# Fitting a minibinder to a SEC-C domain-containing protein

A tryptophan on a helix is the landmark of this site, with an arginine and several acidic side chains nearby. It belongs to our target, a SEC-C domain-containing protein from Eubacteriaceae.

Target sequence: MSLYADWKQTIEDNSQTAAGQRAFWDGFCEREKHIYEDLLGRQEARVTGTVAAFAKKYAMPETEILGFLDGISESLTNAPPTLDEVTADREWILDIDWEKLYWNMVKVPAPWLYELPQWEGILSADRRKAIYKKCRARNTVIKEQKVGRNDPCPCGSGKKYKKCCGRI

Starting binder, 64 residues: DDDDDDEDAIEILEDLLEELEENATESVRSKVIKFIRYLIRTGLDEYPRIASLYQQLFKLLFRQ

The predicted pose of the binder on its target:
Amino acid sequence: MSLYADWKQTIEDNSQTAAGQRAFWDGFCEREKHIYEDLLGRQEARVTGTVAAFAKKYAMPETEILGFLDGISESLTNAPPTLDEVTADREWILDIDWEKLYWNMVKVPAPWLYELPQWEGILSADRRKAIYKKCRARNTVIKEQKVGRNDPCPCGSGKKYKKCCGRI
Amino acid sequence: DDDDDDEDAIEILEDLLEELEENATESVRSKVIKFIRYLIRTGLDEYPRIASLYQQLFKLLFRQ
Repeated sequence: MSLYADWKQTIEDNSQTAAGQRAFWDGFCEREKHIYEDLLGRQEARVTGTVAAFAKKYAMPETEILGFLDGISESLTNAPPTLDEVTADREWILDIDWEKLYWNMVKVPAPWLYELPQWEGILSADRRKAIYKKCRARNTVIKEQKVGRNDPCPCGSGKKYKKCCGRI
Repeated sequence: DDDDDDEDAIEILEDLLEELEENATESVRSKVIKFIRYLIRTGLDEYPRIASLYQQLFKLLFRQ
């Protein structure tokens, strides 16, 4: 019944074939990318809106705006919207943390987003390179410890490393 | 030097499958959805080992 439940249903409905799933995600990712191009281009960290207003502005179904809100929720300085409580006309505020946003785009990874040229107006090339290297190094630390994620944990518990000392 | 992307994806998929089986919270489902978008956008979902794990994960994603 919530827009967020409808978004999840939309994903499931569009996943009946491999071709349909690819078309759906390619389309959504391009439309969502347009939102980010606009937000990054404006360089204003504080964004207010409603689902209805954003859907109209970016020519997207309202359910896809929930996909956008889900995607940006961990990249804010303020409390994110509670997705199951978001309705078409309820106002939300996104106080964007640009460094968290860049980090999370690299972490996914989402090169079609973190390579956007609009980032040049927000974070210096040196800062973006530093975040990228730190994020990628974090992702490879487990391998470089010479302990595979599925290997027995060196602590002697008998558990896999990823379930014990290597828990993310 | 970095043909590790498919091996990394396999490890992440195994972790997500296990998390979803043990504790199917909305936070876990959100992580799964974001990673699925990555796999499909980059074409990694076409690799046979990844496709197999992906199908298992997808079945669990929309369980109650």

Every structure and binding outcome here is computed, and none is measured.

The binder has three helices. Its second lies across target Trp25, its third meets target Ile11 and Gln21, and its acidic first helix reaches basic residues near the target's C-terminus. Each mutant is made from the baseline, the best design so far. Residues belong to the binder unless labelled as the target's.

## Ile40→Val

Is this mutant predicted to bind less or more avidly than the baseline?

Result: About equally avidly, so the baseline stays. On the second helix, valine touches target Gln21, Arg22 and Trp25 just as isoleucine does. The backbone hydrogen bond to target Arg22 disappears, but the smaller hydrophobic side chain seems sufficient.

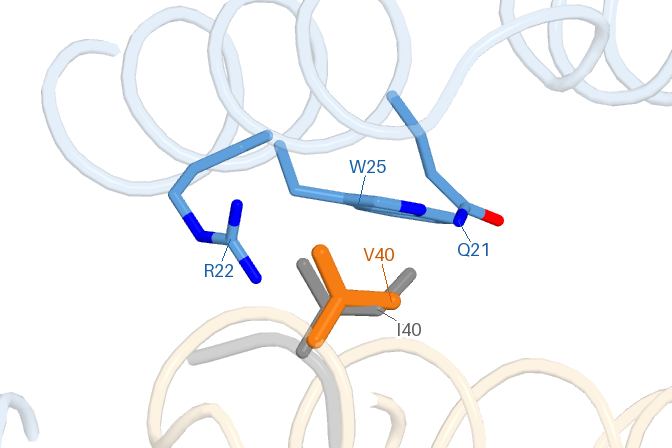
Ile40→Val beside target Gln21, Arg22 and Trp25, with the old side chain gray, the new one orange and target residues blue. These views use one predicted model apiece and draw its polar contacts as dashes; the discussion ignores those that don't recur across predictions.

## Asp8→Arg/Tyr38→Lys/Glu46→Tyr/Tyr54→Gln

Imagine these four mutations together. How would predicted affinity compare?

Result: Lower, and the mutant is dropped. No reliable bound structure emerges. In the baseline, Asp8 and Glu46 form salt bridges with target Lys143 and Arg22, while Tyr38 and Tyr54 rest against target Pro109 and Gln21. Losing either the charges or the rings could be responsible.

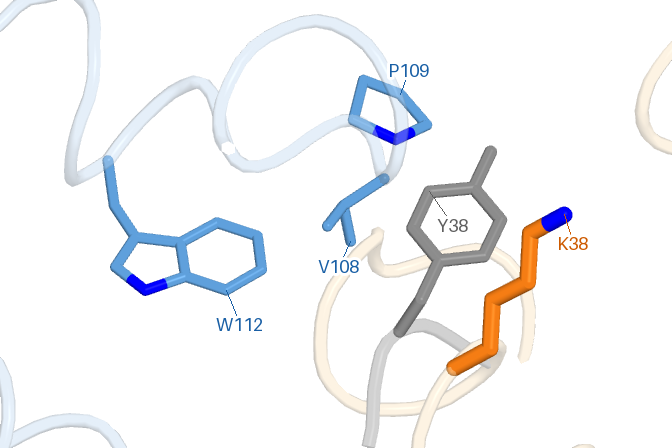
Tyr38→Lys with target Val108, Pro109 and Trp112.

## Asp4→Glu

Is the binder predicted to be worse after this mutation?

Result: No, it is modelled to bind about the same, and the baseline stays. Neither acid makes lasting target contact from this N-terminal loop.

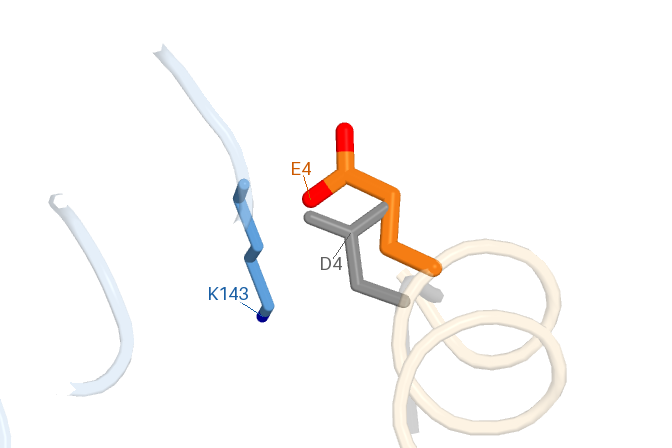
Asp4→Glu with target Lys143.

## Glu11→Asp

Does this mutation damage predicted binding?

Result: It doesn't; predicted binding is stable, and Glu11 stays. The shorter acid still touches target Arg149 but loses their salt bridge, suggesting that this first-helix charge pair contributes little.

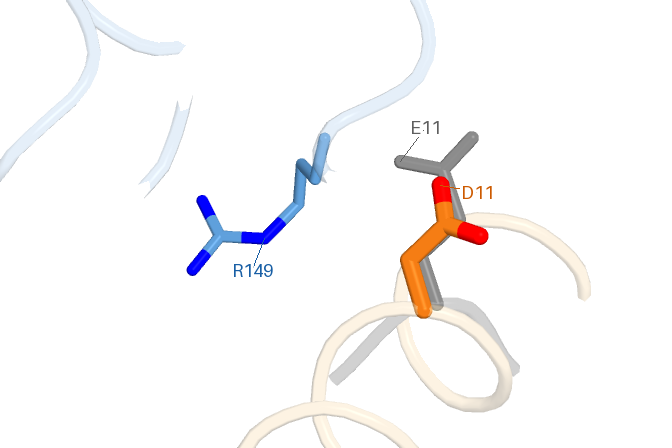
Glu11→Asp with target Arg149.

## Glu11→Tyr/Arg41→Gln/Phe62→His

Does this mutant gain or lose predicted affinity?

Result: It loses predicted affinity and is set aside. The binder cannot be placed with confidence. The mutations remove charges that paired Glu11 with target Arg149 and Arg41 with target Asp26 and Glu30, and swap the ring against target Ile11 and Glu12 for a more polar one. Their effects cannot be separated.

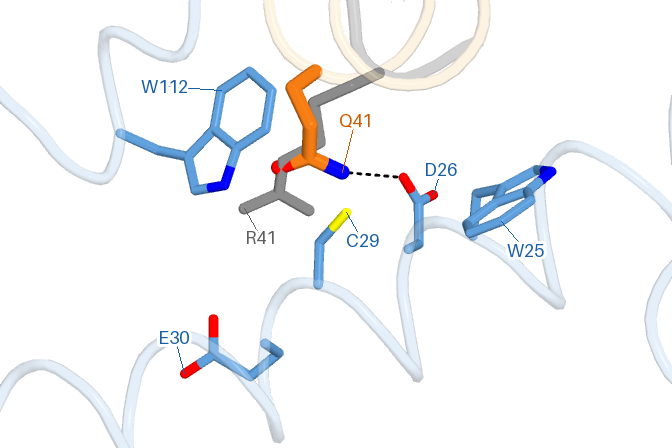
Arg41→Gln with target Trp25, Asp26, Cys29, Glu30 and Trp112.

## Asp5→Tyr/Arg37→Trp/Tyr38→Met/Arg41→Gly

Should we expect this mutant to bind less or more avidly?

Result: Less avidly in the prediction, so it is dropped. Its placement is uncertain. Asp5 has no lasting contact, but the other three face the target from the second helix. Tryptophan cannot replace Arg37's salt bridge to target Glu32, methionine removes the ring beside target Pro109, and glycine may loosen the helix.

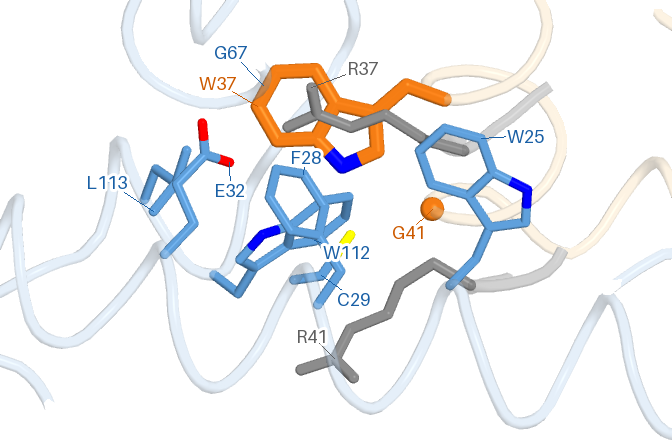
Arg37→Trp/Arg41→Gly with target Trp25, Phe28, Cys29, Glu32 and Trp112.

## Arg37→Lys

Picture a binder differing only here. How would its computed affinity compare?

Result: Much higher, and this becomes the baseline. Lysine keeps arginine's salt bridge to target Glu32 and its contacts with target Trp25 and Phe28, then adds target Cys29 and Trp112. Its slimmer tip probably fits better among these rings, which can interact favorably with a positive charge.

The neighbors adjust too. Lys34 gains a hydrogen bond to the backbone of target Gly71, Ile36 reaches target Trp25, and Ile40 trades target Gln21 for Asp26. Ile33 loses target Ile11.

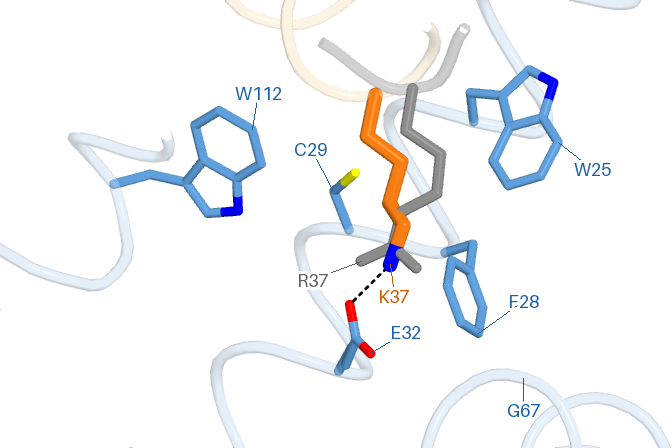
Arg37→Lys with target Trp25, Phe28, Cys29, Glu32 and Trp112.

## Asp15→Ser/Glu22→Ala/Ile40→Phe

Do these mutations make a worse binder in the model?

Result: Yes, predicted binding is worse, and they are discarded. Serine gives up Asp15's salt bridges to target Arg149 and Lys162, while alanine loses only a glancing contact with target Lys163. Phe40 keeps target Arg22 and Trp25 but exchanges target Asp26 for Gln21. The lost bridges are a plausible, unproven cause.

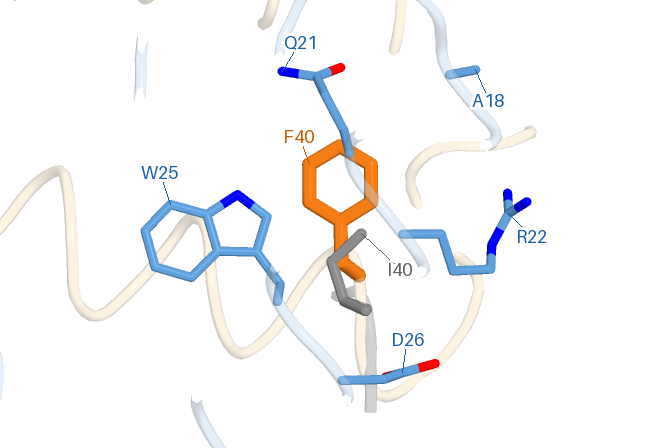
Ile40→Phe with target Gln21, Arg22, Trp25 and Asp26.

## Glu14→Thr/Glu22→Gln/Ser27→Tyr/Tyr38→Trp

Is this combination expected to damage binding?

Result: It is; predicted binding suffers badly, and the baseline stays. Positions 14 and 22 have little contact to lose. Tyr27 leans on target Glu74, and Trp38 touches target Trp112 as well as Pro109. Yet Lys34 loses its hydrogen bond to target Gly71, and Ile40 leaves target Asp26. The bulkier side chains may disturb how the helix sits.

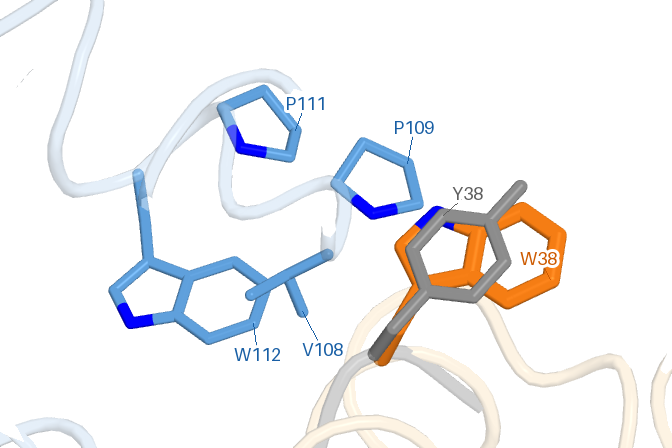
Tyr38→Trp with target Val108, Pro109, Pro111 and Trp112.

## Asp15→Ser/Ile36→Met/Ile40→Phe/Asp45→Glu

Does the model have this mutant gaining or losing affinity?

Result: It loses predicted affinity and is dropped. Met36 and Phe40 still meet target Trp25, and Glu45 preserves the loop's salt bridge to target Arg22. However, Asp15's bridges vanish again, and the binder shifts, losing hydrogen bonds to target Gly71 and Gln21. This mutant shares both Ser15 and Phe40 with the earlier one, so neither can be singled out.

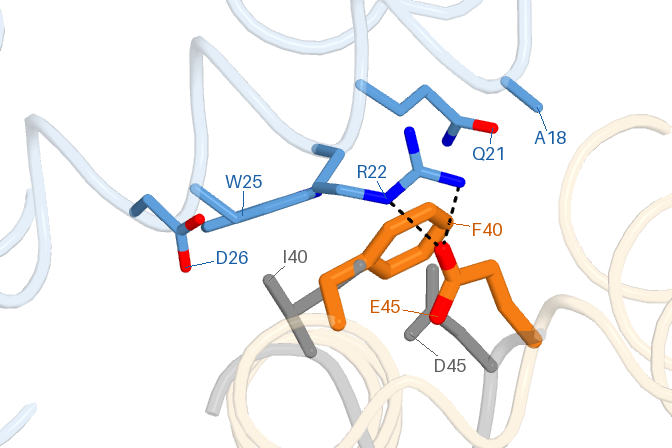
Ile40→Phe/Asp45→Glu with target Gln21, Arg22, Trp25 and Asp26.

## Tyr38→Gln

Is this single mutant predicted to bind less or more avidly?

Result: Far less avidly, so Tyr38 stays. The model no longer finds a dependable binding position. Tyrosine lies against target Pro109, and aromatic rings pair well with proline's flat face. Flexible, polar glutamine probably cannot supply that surface.

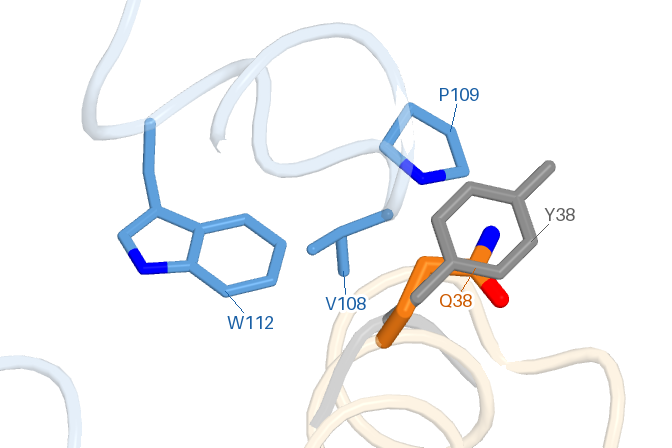
Tyr38→Gln with target Val108, Pro109 and Trp112.

## Glu26→Lys/Tyr47→Asn/Phe58→Leu

Suppose we make these three mutations. How would modelled affinity compare?

Result: Roughly unchanged, and the baseline stays. Position 26 gives up a hydrogen bond to target Tyr4 and a salt bridge to target Lys8, but finds a new partner in target Asp84, which may compensate. Loop position 47 remains out of contact. On the third helix, Leu58 only grazes target Ile11, Ser15 and Gln21, whereas phenylalanine rests against the last of these.

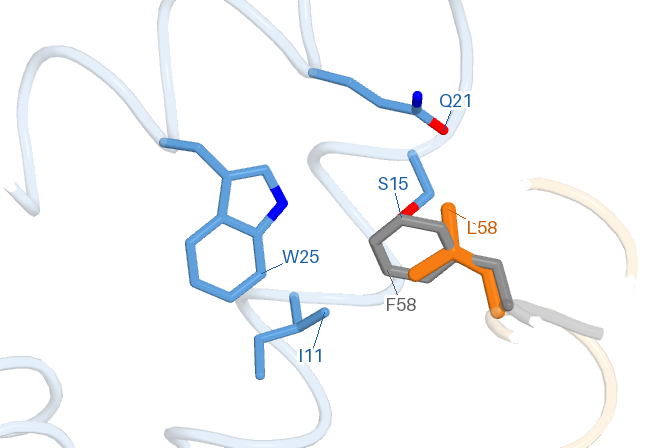
Phe58→Leu with target Ile11, Ser15, Gln21 and Trp25.

## Arg41→Met

Does this swap leave a worse binder, by prediction?

Result: Yes, it is modelled to bind worse, and Arg41 stays. Methionine retains the contacts with target Cys29 and Trp112 but cannot form arginine's salt bridges to target Asp26 and Glu30. Ile40 also loses target Asp26. In this baseline, the positive charge appears useful.

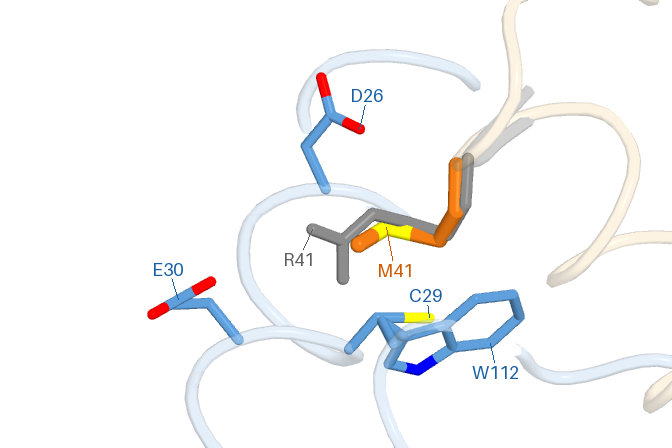
Arg41→Met with target Asp26, Cys29, Glu30 and Trp112.

## Asn23→Glu/Glu26→Gln/Arg29→Phe/Ile40→Phe

Do these mutations harm computed binding?

Result: They don't; predicted binding improves, and all four enter the baseline. Arg29 has no lasting contact, but Phe29 settles against target Tyr4 and Lys8. Gln26 also lies against target Tyr4, giving up the salt bridge to target Lys8. Phe40 covers target Gln21, Arg22 and Trp25, with a backbone hydrogen bond to that arginine. Glu23 stays clear of the target.

Ile33 regains target Ile11, while Arg41 loses its bridge to target Asp26. The new aromatic patch at position 29 is an attractive explanation, though no mutant isolates it. Phe40 can evidently belong to either a better or a worse combination.

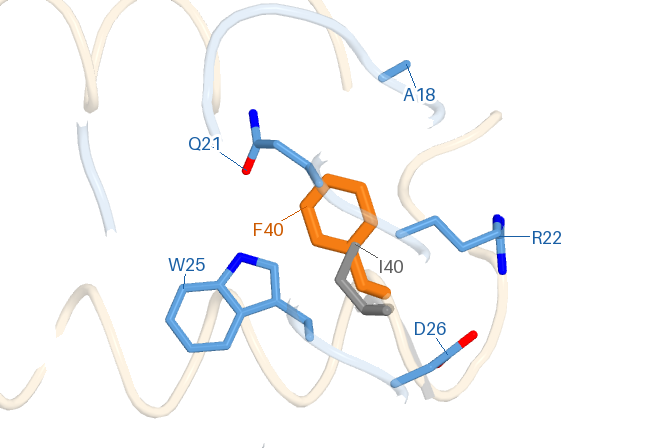
Ile40→Phe with target Ala18, Gln21, Arg22, Trp25 and Asp26.

## Phe29→Pro/Phe40→Tyr/Asp45→Gly/Phe58→Pro

Is affinity predicted to rise or fall?

Result: Predicted affinity falls sharply, and the mutant is dropped. No trustworthy complex is found. Prolines remove the rings facing target Tyr4 and Lys8 (position 29) and target Ser15 and Gln21 (position 58), and may disrupt both helices. Glycine removes a charge paired with target Arg22. The hydroxyl added at position 40 cannot be judged amid all this.

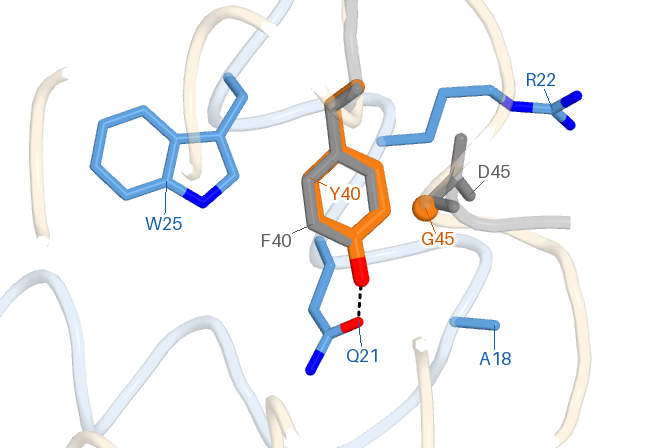
Phe40→Tyr/Asp45→Gly with target Ala18, Gln21, Arg22 and Trp25.

## Asp5→Arg/Arg41→Met/Ala51→Arg

Would this mutant be expected to bind less or more avidly?

Result: More avidly in the model, and all three mutations are kept. Met41 holds target Cys29 and Trp112, Arg5 makes no lasting contact, and Arg51 just brushes target Ala18. Gln55 regains a hydrogen bond to target Gln21, while Phe58 loses target Ser15.

Arg41→Met alone lowered predicted affinity earlier. In this baseline, though, Arg41 has only its bridge to target Glu30 and sits near the like charge of target Lys33, so it may be cheaper to replace. The two new arginines could also account for the gain.

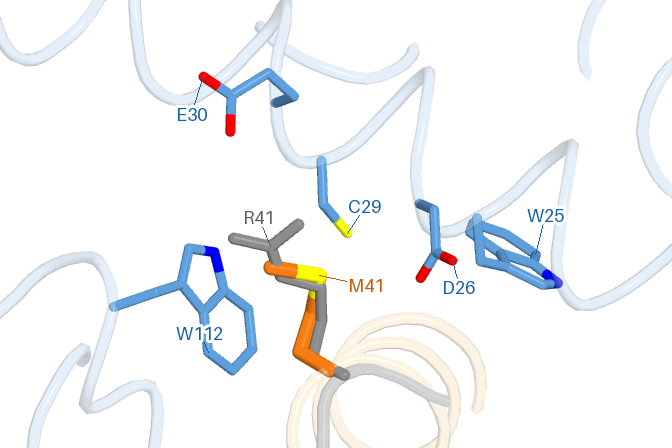
Arg41→Met with target Trp25, Asp26, Cys29, Glu30 and Trp112.

## Phe40→His/Glu46→Tyr/Arg51→Lys/Tyr54→Met

Imagine the baseline with these four mutations. How would predicted affinity compare?

Result: Lower, so they are discarded. His40 adds hydrogen bonds to target Asp26 but loses target Gln21. Tyr46 replaces a salt bridge to target Arg22 with a hydrogen bond, and Lys51 puts a positive charge near that same arginine. Met54 loses a faint contact with target Gln21, and Tyr38 leaves target Trp112. Poorer charge matching around target Arg22 may contribute.

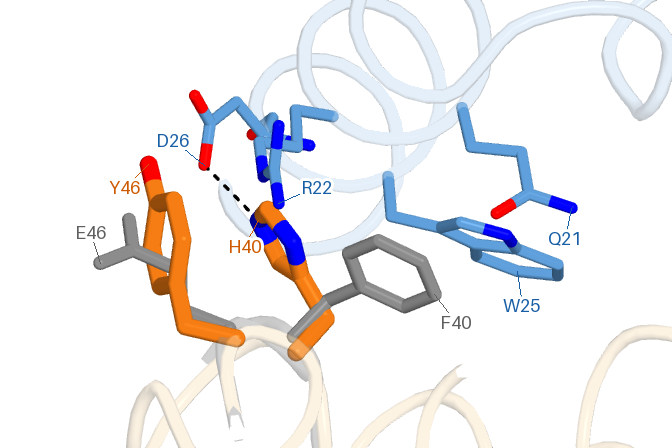
Phe40→His/Glu46→Tyr with target Gln21, Arg22, Trp25 and Asp26.

## The best design

The best design carries Asp5→Arg/Asn23→Glu/Glu26→Gln/Arg29→Phe/Arg37→Lys/Ile40→Phe/Arg41→Met/Ala51→Arg. It is predicted to bind far better than the start, with a confidently modelled interface.

Final sequence: DDDDRDEDAIEILEDLLEELEEEATQSVFSKVIKFIKYLFMTGLDEYPRIRSLYQQLFKLLFRQ

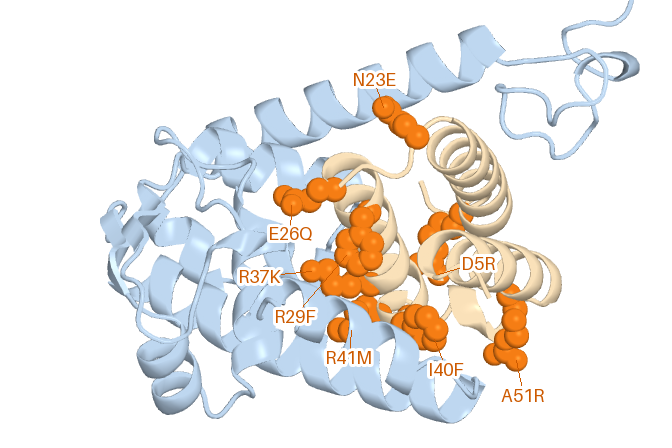
The final complex, with the target pale blue, the binder pale orange and side chains that differ from the start as orange spheres.

## What this target wants

The predictions favor a second helix fitted closely around target Trp25 and Trp112. The clearest preferences, each isolated by a single mutation, are lysine over arginine at position 37, among the aromatics and paired with target Glu32, and tyrosine over glutamine at position 38, against target Pro109.

The favored design surrounds these with hydrophobic side chains: Ile33, Ile36 and Phe40 against target Trp25, Phe29 against target Tyr4, and Phe58 and Phe62 against target Gln21 and Ile11, respectively. Position 41 needs judging in context, with arginine favored when it bridges two target acids and methionine accepted in a later combination. Acids at 45 and 46 complement target Arg22, and Ser30 and Lys34 hydrogen-bond to target Asp70 and Gly71.

Combinations that put proline in the helices, add bulk at 37 or 38, or strip acids from the loop facing target Arg22 are all predicted to bind worse, so treat these changes with caution.